# Mutating a minibinder against a TRAM domain-containing protein

The target is a TRAM domain-containing protein from Sphingomonadaceae, possibly a single domain of the full protein. Its binding site combines one face of a helix with a neighbouring patch of strands and loop.

Target sequence: MDERLKTLQAQIIADQLAFNQATVGKRTRVLIEKPGRKPGQLVGKSPWLQSVHVYADGARIGDMIDVDIVSAGPNSLAGELTTRKEAA

The starting binder, 70 residues with three helices: QGDDDDRMRAARLRRRFRGKFRRHLLKRFLKRARDPEDRRIVVRILDRRVDRQFDKLDDREIIFLAENLQ

The predicted pose of the binder on its target:
Amino acid sequence: MDERLKTLQAQIIADQLAFNQATVGKRTRVLIEKPGRKPGQLVGKSPWLQSVHVYADGARIGDMIDVDIVSAGPNSLAGELTTRKEAA
Amino acid sequence: QGDDDDRMRAARLRRRFRGKFRRHLLKRFLKRARDPEDRRIVVRILDRRVDRQFDKLDDREIIFLAENLQ
Repeated sequence: MDERLKTLQAQIIADQLAFNQATVGKRTRVLIEKPGRKPGQLVGKSPWLQSVHVYADGARIGDMIDVDIVSAGPNSLAGELTTRKEAA
Repeated sequence: QGDDDDRMRAARLRRRFRGKFRRHLLKRFLKRARDPEDRRIVVRILDRRVDRQFDKLDDREIIFLAENLQ
């Protein structure tokens, strides 16, 4: 049972990581819920209820913002506010 | 009155999208579990996850989910 449980937990973690990593490089809507652990960091939810961490000093709790996902772990995504290039 | 309509809509959507989200997770995580006991363990883990996530969602968050999980 203990080895079986560890195997199943590892499979779930791997599948969650794969799902989260498939989000990297995409833009997603994020509902900002709370401050993060680091200065200027906020935490929100994607529509798939993934936790998204983003540095967004100007955003407020309750904001819905577009976030570019730049990395992912099994438990959360890291995102950045979209920086739009202006045509030169 | 408009607030009561949003509350009722959110309650209906909460039940609907909780079910959709649960079925999606089961489909994703049960493809690899073949043994009946393994499947029961995975379902138990996933059901606890769904409960925790949906118990914390307020009406605004449910509407957000409904508008963006198409």

Along the target's helix, R4, L8, I12, D15, Q16 and F19 meet the binder's first two helices and the loop between them. On the neighbouring patch, target L31, P47, W48 and L49 offer a nonpolar surface to binder residues including F21, L57 and F64.

Each round mutates the running best, initially the starting binder, and is compared with it. All structures and outcomes come from computer prediction, and none is measured in an experiment.

## Round 1: R28->M + E37->A + I41->A

Predicted binding is essentially unchanged, so the starting binder stays. Methionine lies against target F19 as arginine did, suggesting that this contact needs no charge. The alanines in helix 2 give up target R4 and most of the contact with L8, while binder N68 gains a hydrogen bond to target R29.

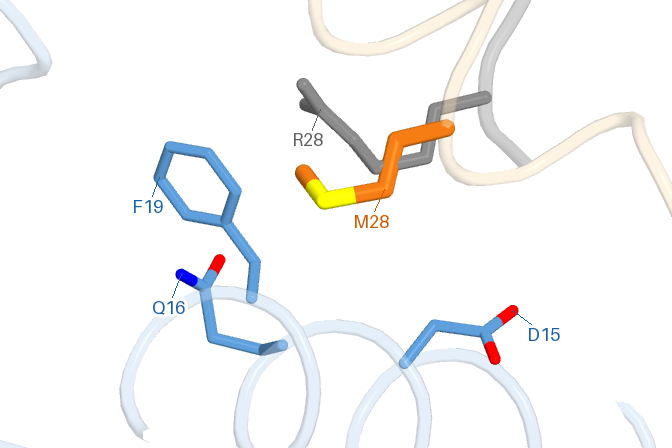
R28->M near target D15, Q16 and F19, with the old side chain gray, the new one orange and target residues blue. Only one of the repeated predictions is pictured each time, with dashes for its possible hydrogen bonds; the discussion ignores those that don't recur across predictions.

## Round 2: R32->K + E37->R

This pair is expected to reduce affinity. Lysine keeps the salt bridge to target D15 but loses arginine's contact with target Q11. Binder R37 places a positive charge beside target R4, and that repulsion may contribute to the loss.

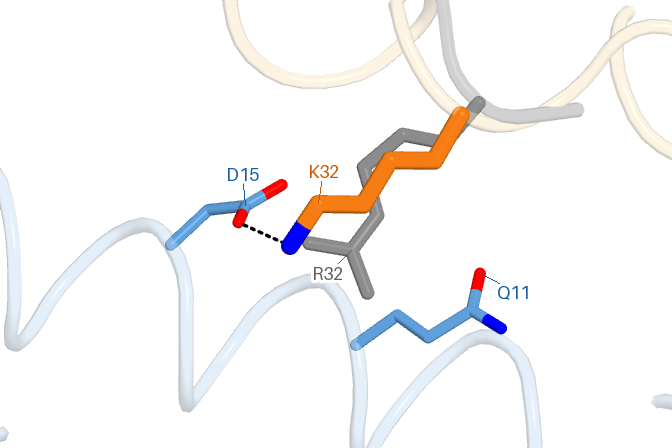
R32->K beside target Q11 and D15.

## Round 3: R49->Q + R60->L + N68->F

The modelled interaction gets much weaker. Beforehand, binder R49 hydrogen-bonds to target Q16, binder R60 grazes target G62, and binder N68 rests on target P47. The variant cannot be placed reliably on the target, so there are no new contacts to explain the loss.

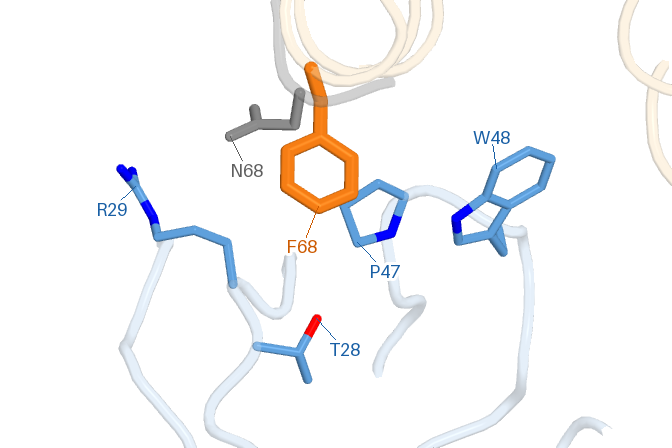
N68->F laid onto the earlier design's pose, near target T28, R29, P47 and W48.

## Round 4: F21->V + E61->K + L69->F

These mutations are predicted to weaken binding. Lysine turns a like-charge encounter with target E33 into a salt bridge, and binder F69 keeps the contact with target W48. Valine, however, loses the hold that binder F21 had on target W48 and L49, probably because it is too short.

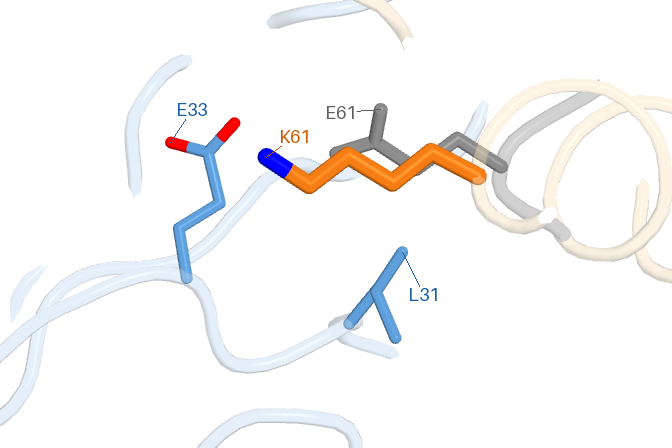
E61->K beside target L31 and E33.

## Round 5: R28->Y + L57->W + R60->N

The predicted effect is strongly negative. Bulky rings replace binder R28, which lay on target F19, and binder L57, which lay on target L49. Crowding is possible, but the variant's position is too uncertain to show it or to separate it from the change at binder position 60.

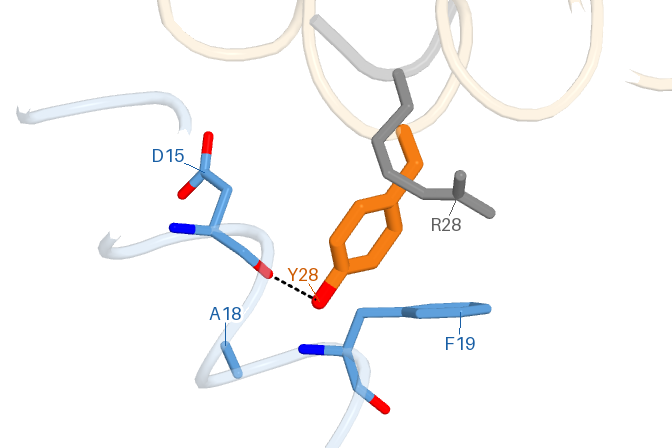
R28->Y near target D15, A18 and F19.

## Round 6: F21->M + E37->Q

Expected affinity stays about level, and the pair is not kept. Unlike valine, methionine still reaches target W48 and L49, which suggests that a long nonpolar chain can stand in for the ring. Glutamine hydrogen-bonds to target R4, while some packing in binder helix 3 shifts.

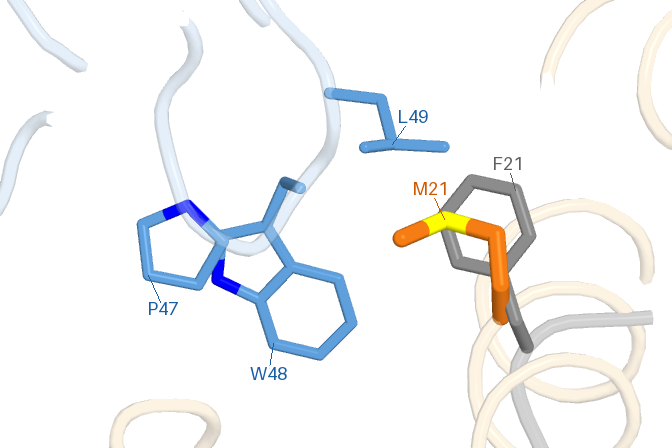
F21->M beside target P47, W48 and L49.

## Round 7: I41->A + F54->W + F64->W

This set is expected to hurt badly, and it yields no dependable bound arrangement. Binder F54 normally touches target L49, while binder F64 nestles among target R29, V30, L31, S46, P47 and M64. Since I41->A is part of a neutral set in round 1, the larger tryptophans are the likelier cause.

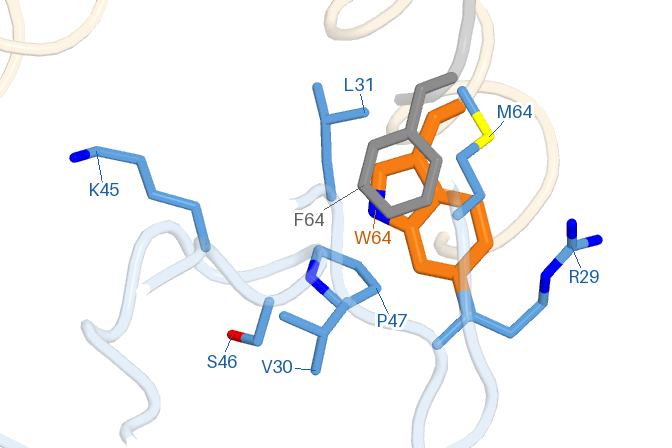
F64->W among target R29, V30, L31, K45, S46, P47 and M64.

## Round 8: D35->F + E61->R + L69->P

Binding is predicted to weaken sharply. Phenylalanine removes the salt bridge from binder D35 to target R4, and proline loses leucine's contact with target W48. Arginine pairs with target E33, as lysine does in round 4, but again the new bridge does not rescue the set.

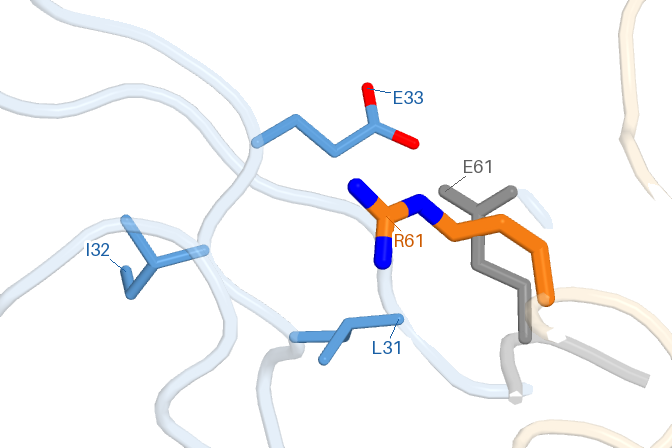
E61->R near target L31, I32 and E33.

## Round 9: F29->W + L57->D + R60->M

A large drop in affinity is expected. Binder F29 originally covers target I12, D15 and Q16, where tryptophan would need more room. Aspartate puts a charge where leucine met the nonpolar target L49. Either could be costly, though no trustworthy model of the complex emerges to decide.

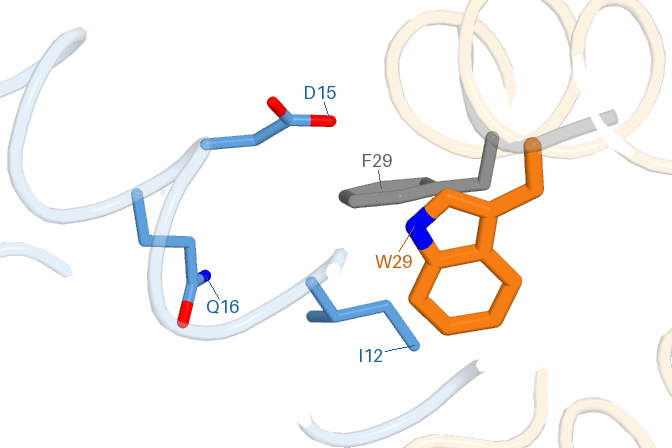
F29->W beside target I12, D15 and Q16.

## Round 10: R28->A + R60->G + L69->K

The modelled interaction becomes far weaker, with the binder's placement unresolved. Alanine removes the long chain that lay on target F19, and lysine replaces a nonpolar neighbour of target W48. Glycine may also loosen binder helix 3, but these are only chemical inferences.

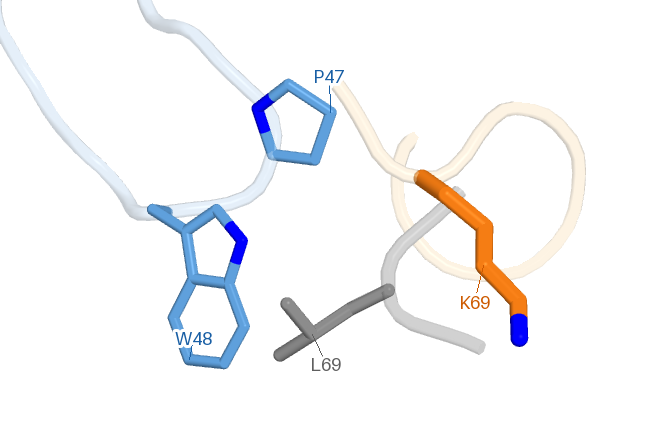
L69->K laid onto the earlier design's pose, beside target P47 and W48.

## Round 11: R28->L + L57->D

The pair is predicted to weaken binding greatly. Leucine preserves the contact with target F19, but aspartate lets go of target L49, and binder F21 slips off target W48. Together with round 9, this suggests that a short, charged side chain suits binder position 57 poorly, although it is not tested alone.

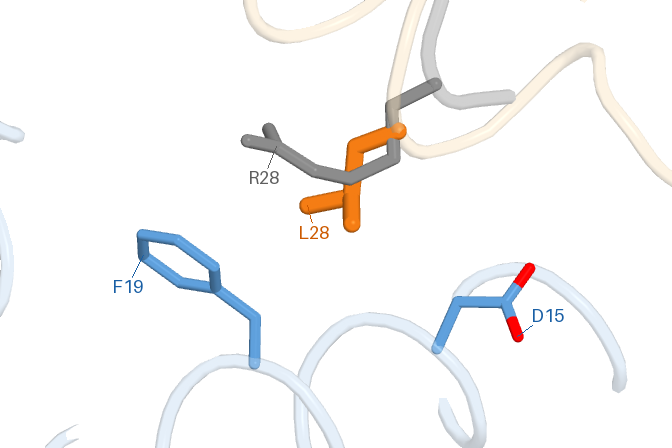
R28->L near target D15 and F19.

## Round 12: F29->K + E37->S + V42->R

The predicted effect is negative. Binder R42 keeps valine's contacts with target L8 and I12, reaches Q11 and forms a salt bridge to D15. Lysine, though, loses the ring's packing on target I12, and serine only brushes target R4. The hydrogen bond from binder R49 to target Q16 also disappears.

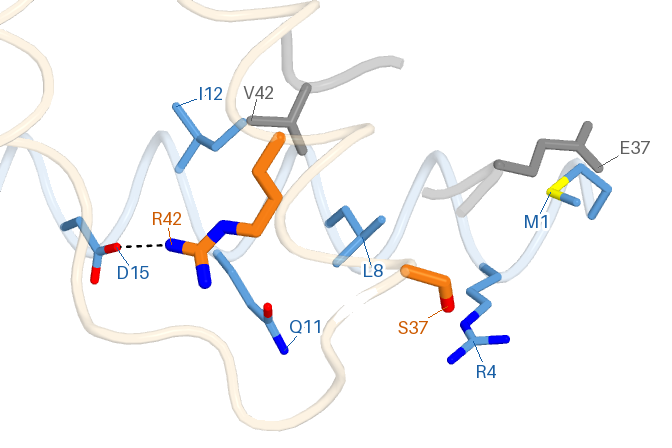
V42->R + E37->S along target M1, R4, L8, Q11, I12 and D15.

## Round 13: Q1->H + L46->I + L65->V

These mutations are expected to enhance affinity greatly, and the variant becomes the running best. Binder positions 1 and 46 have no lasting contact with the target before or after. In helix 3, valine only skims target P47 and L49, where leucine packed, and binder Q53 also leaves target L49. The contacts do not explain the gain. The binder's helices might fit together better, but no single mutation can take the credit.

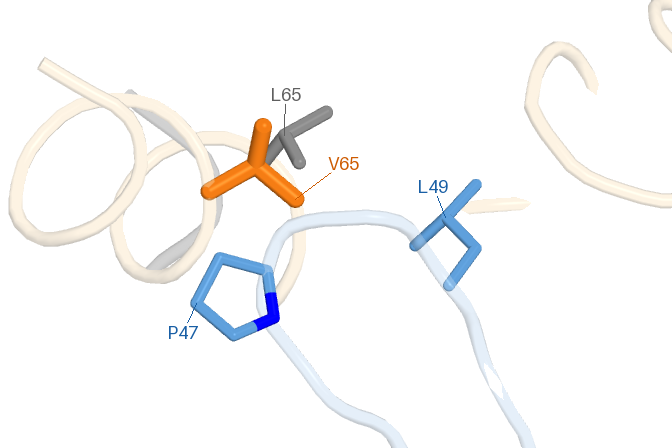
L65->V beside target P47 and L49.

## Round 14: A10->V + A33->I

The modelled interaction gets stronger, and both mutations join the running best. Binder position 10 stays out of the interface, while the larger isoleucine reaches from the loop to touch target L8 and Q11 lightly. Elsewhere, binder K20 meets target W48, binder R28 hydrogen-bonds to target Q16, and binder V42 settles against target I12. The benefit may therefore be partly indirect.

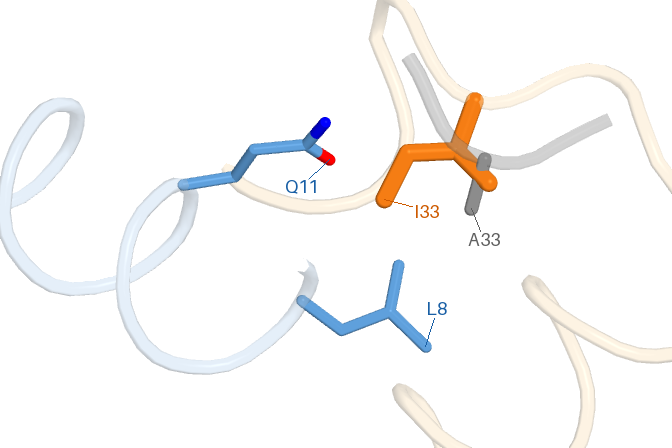
A33->I near target L8 and Q11.

## Round 15: E61->T + I63->R + N68->E

Against the new running best, this set is expected to hurt. Binder E61 by now forms a salt bridge with target K45, which threonine loses while staying on target L31. Binder E68 gains a bridge to target R29, and binder R63 makes no stable target contact. The new bridge may be worth less than the old.

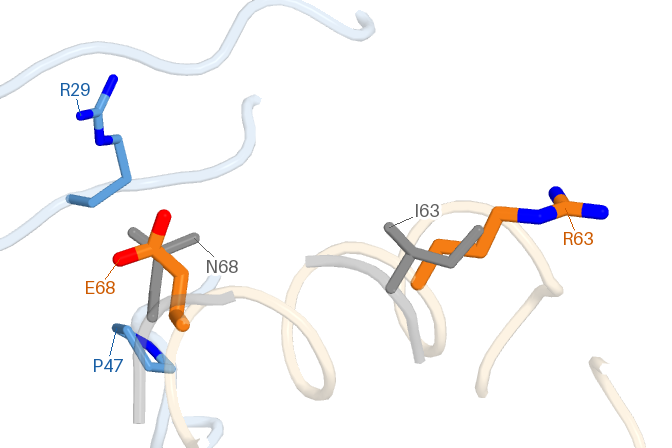
N68->E + I63->R, shown with target R29 and P47.

## Round 16: H24->L + F29->K + E61->Y

Predicted affinity falls steeply. Leucine keeps target W48 but loses F19, and tyrosine touches target K45 without pairing with its charge. Lysine bridges to target D15 and hydrogen-bonds to the backbone of target I12, yet binder R28 and R49 lose their hydrogen bonds to target Q16. As in round 12, a new charge pair apparently cannot repay the losses around it.

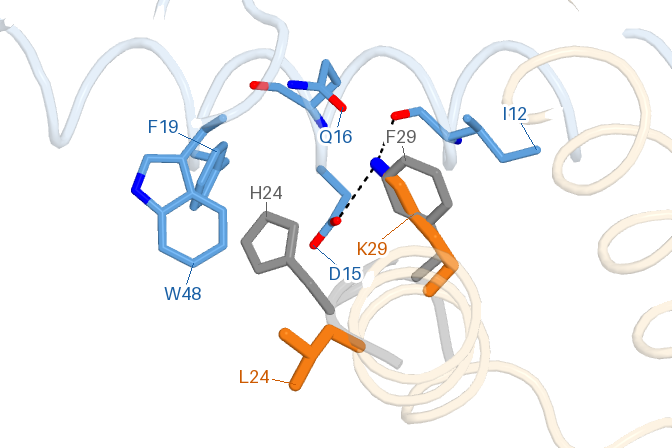
F29->K + H24->L near target I12, D15, Q16, F19 and W48.

## Round 17: E61->T + N68->E

This pair is predicted to weaken binding, so the loss in round 15 does not require I63->R. The salt bridge to target K45 is again traded for one to target R29. Threonine now only grazes target L31, and binder F54 and V42 lose their packing on target L49 and I12 respectively, although some contacts form elsewhere.

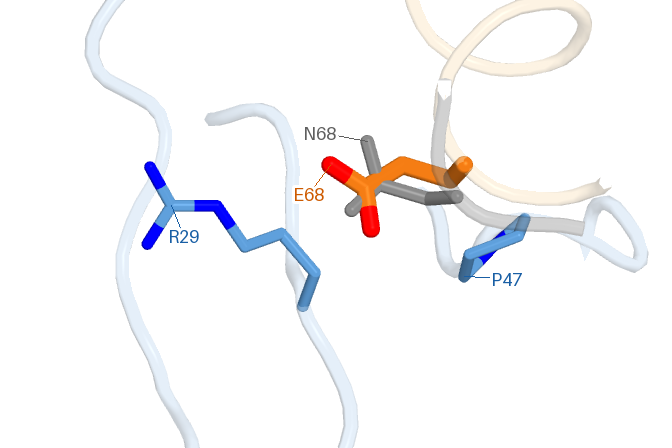
N68->E beside target R29 and P47.

## Round 18: M8->A + N68->E

The predicted effect is large and negative. Binder position 8 has no persistent target contact with either side chain, so any role it plays is probably within the binder. Binder E68 again pairs with target R29, while the unmutated binder E61 loses its bridge to target K45 and binder K20 leaves target W48. Glutamate at position 68 may shift helix 3 unfavorably, but its effect is not isolated.

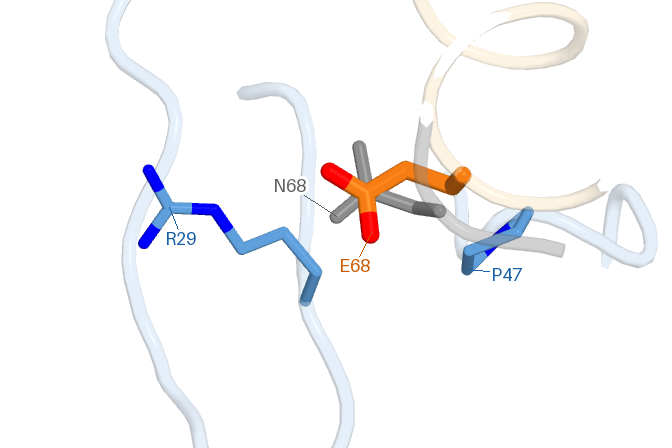
N68->E with target R29 and P47.

## The resulting design

The overall best comes from round 14 and carries Q1->H + A10->V + A33->I + L46->I + L65->V. It is predicted to bind much more strongly than the starting binder, and its interface is modelled with confidence.

Final sequence: HGDDDDRMRVARLRRRFRGKFRRHLLKRFLKRIRDPEDRRIVVRIIDRRVDRQFDKLDDREIIFVAENLQ

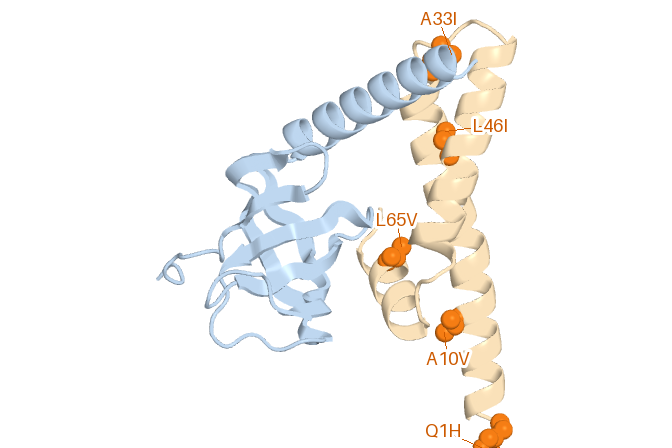
The whole final complex, with the target pale blue, the binder pale orange and the side chains that differ from the start as orange spheres.

## What this target wants from a binder

Along the target's helix, the predictions favor acidic side chains around R4, supplied by binder D35, E37 and D38, although neutral replacements at position 37 can be tolerated. They favor nonpolar cover for target L8 and I12 from binder F29, I41, V42 and I45, and hydrogen bonds to target Q16 from binder R28 and R49.

On the neighbouring patch, they favor an aromatic or long nonpolar side chain at binder position 21 and leucines at 57 and 69, around target W48 and L49. The best design also keeps binder F54 on target L49, binder F64 among the strands and binder E61 paired with target K45.

The predictions disfavor sets that put tryptophan at already packed binder positions, a positive charge at 29 or 37, or an acid at 57 or 68. A new salt bridge never improves a design that loses established contacts along the way. Because every round combines mutations, these preferences remain inferences. The predicted gains come from keeping the main contacts and making modest, mostly nonpolar changes at the edge of the interface or away from it.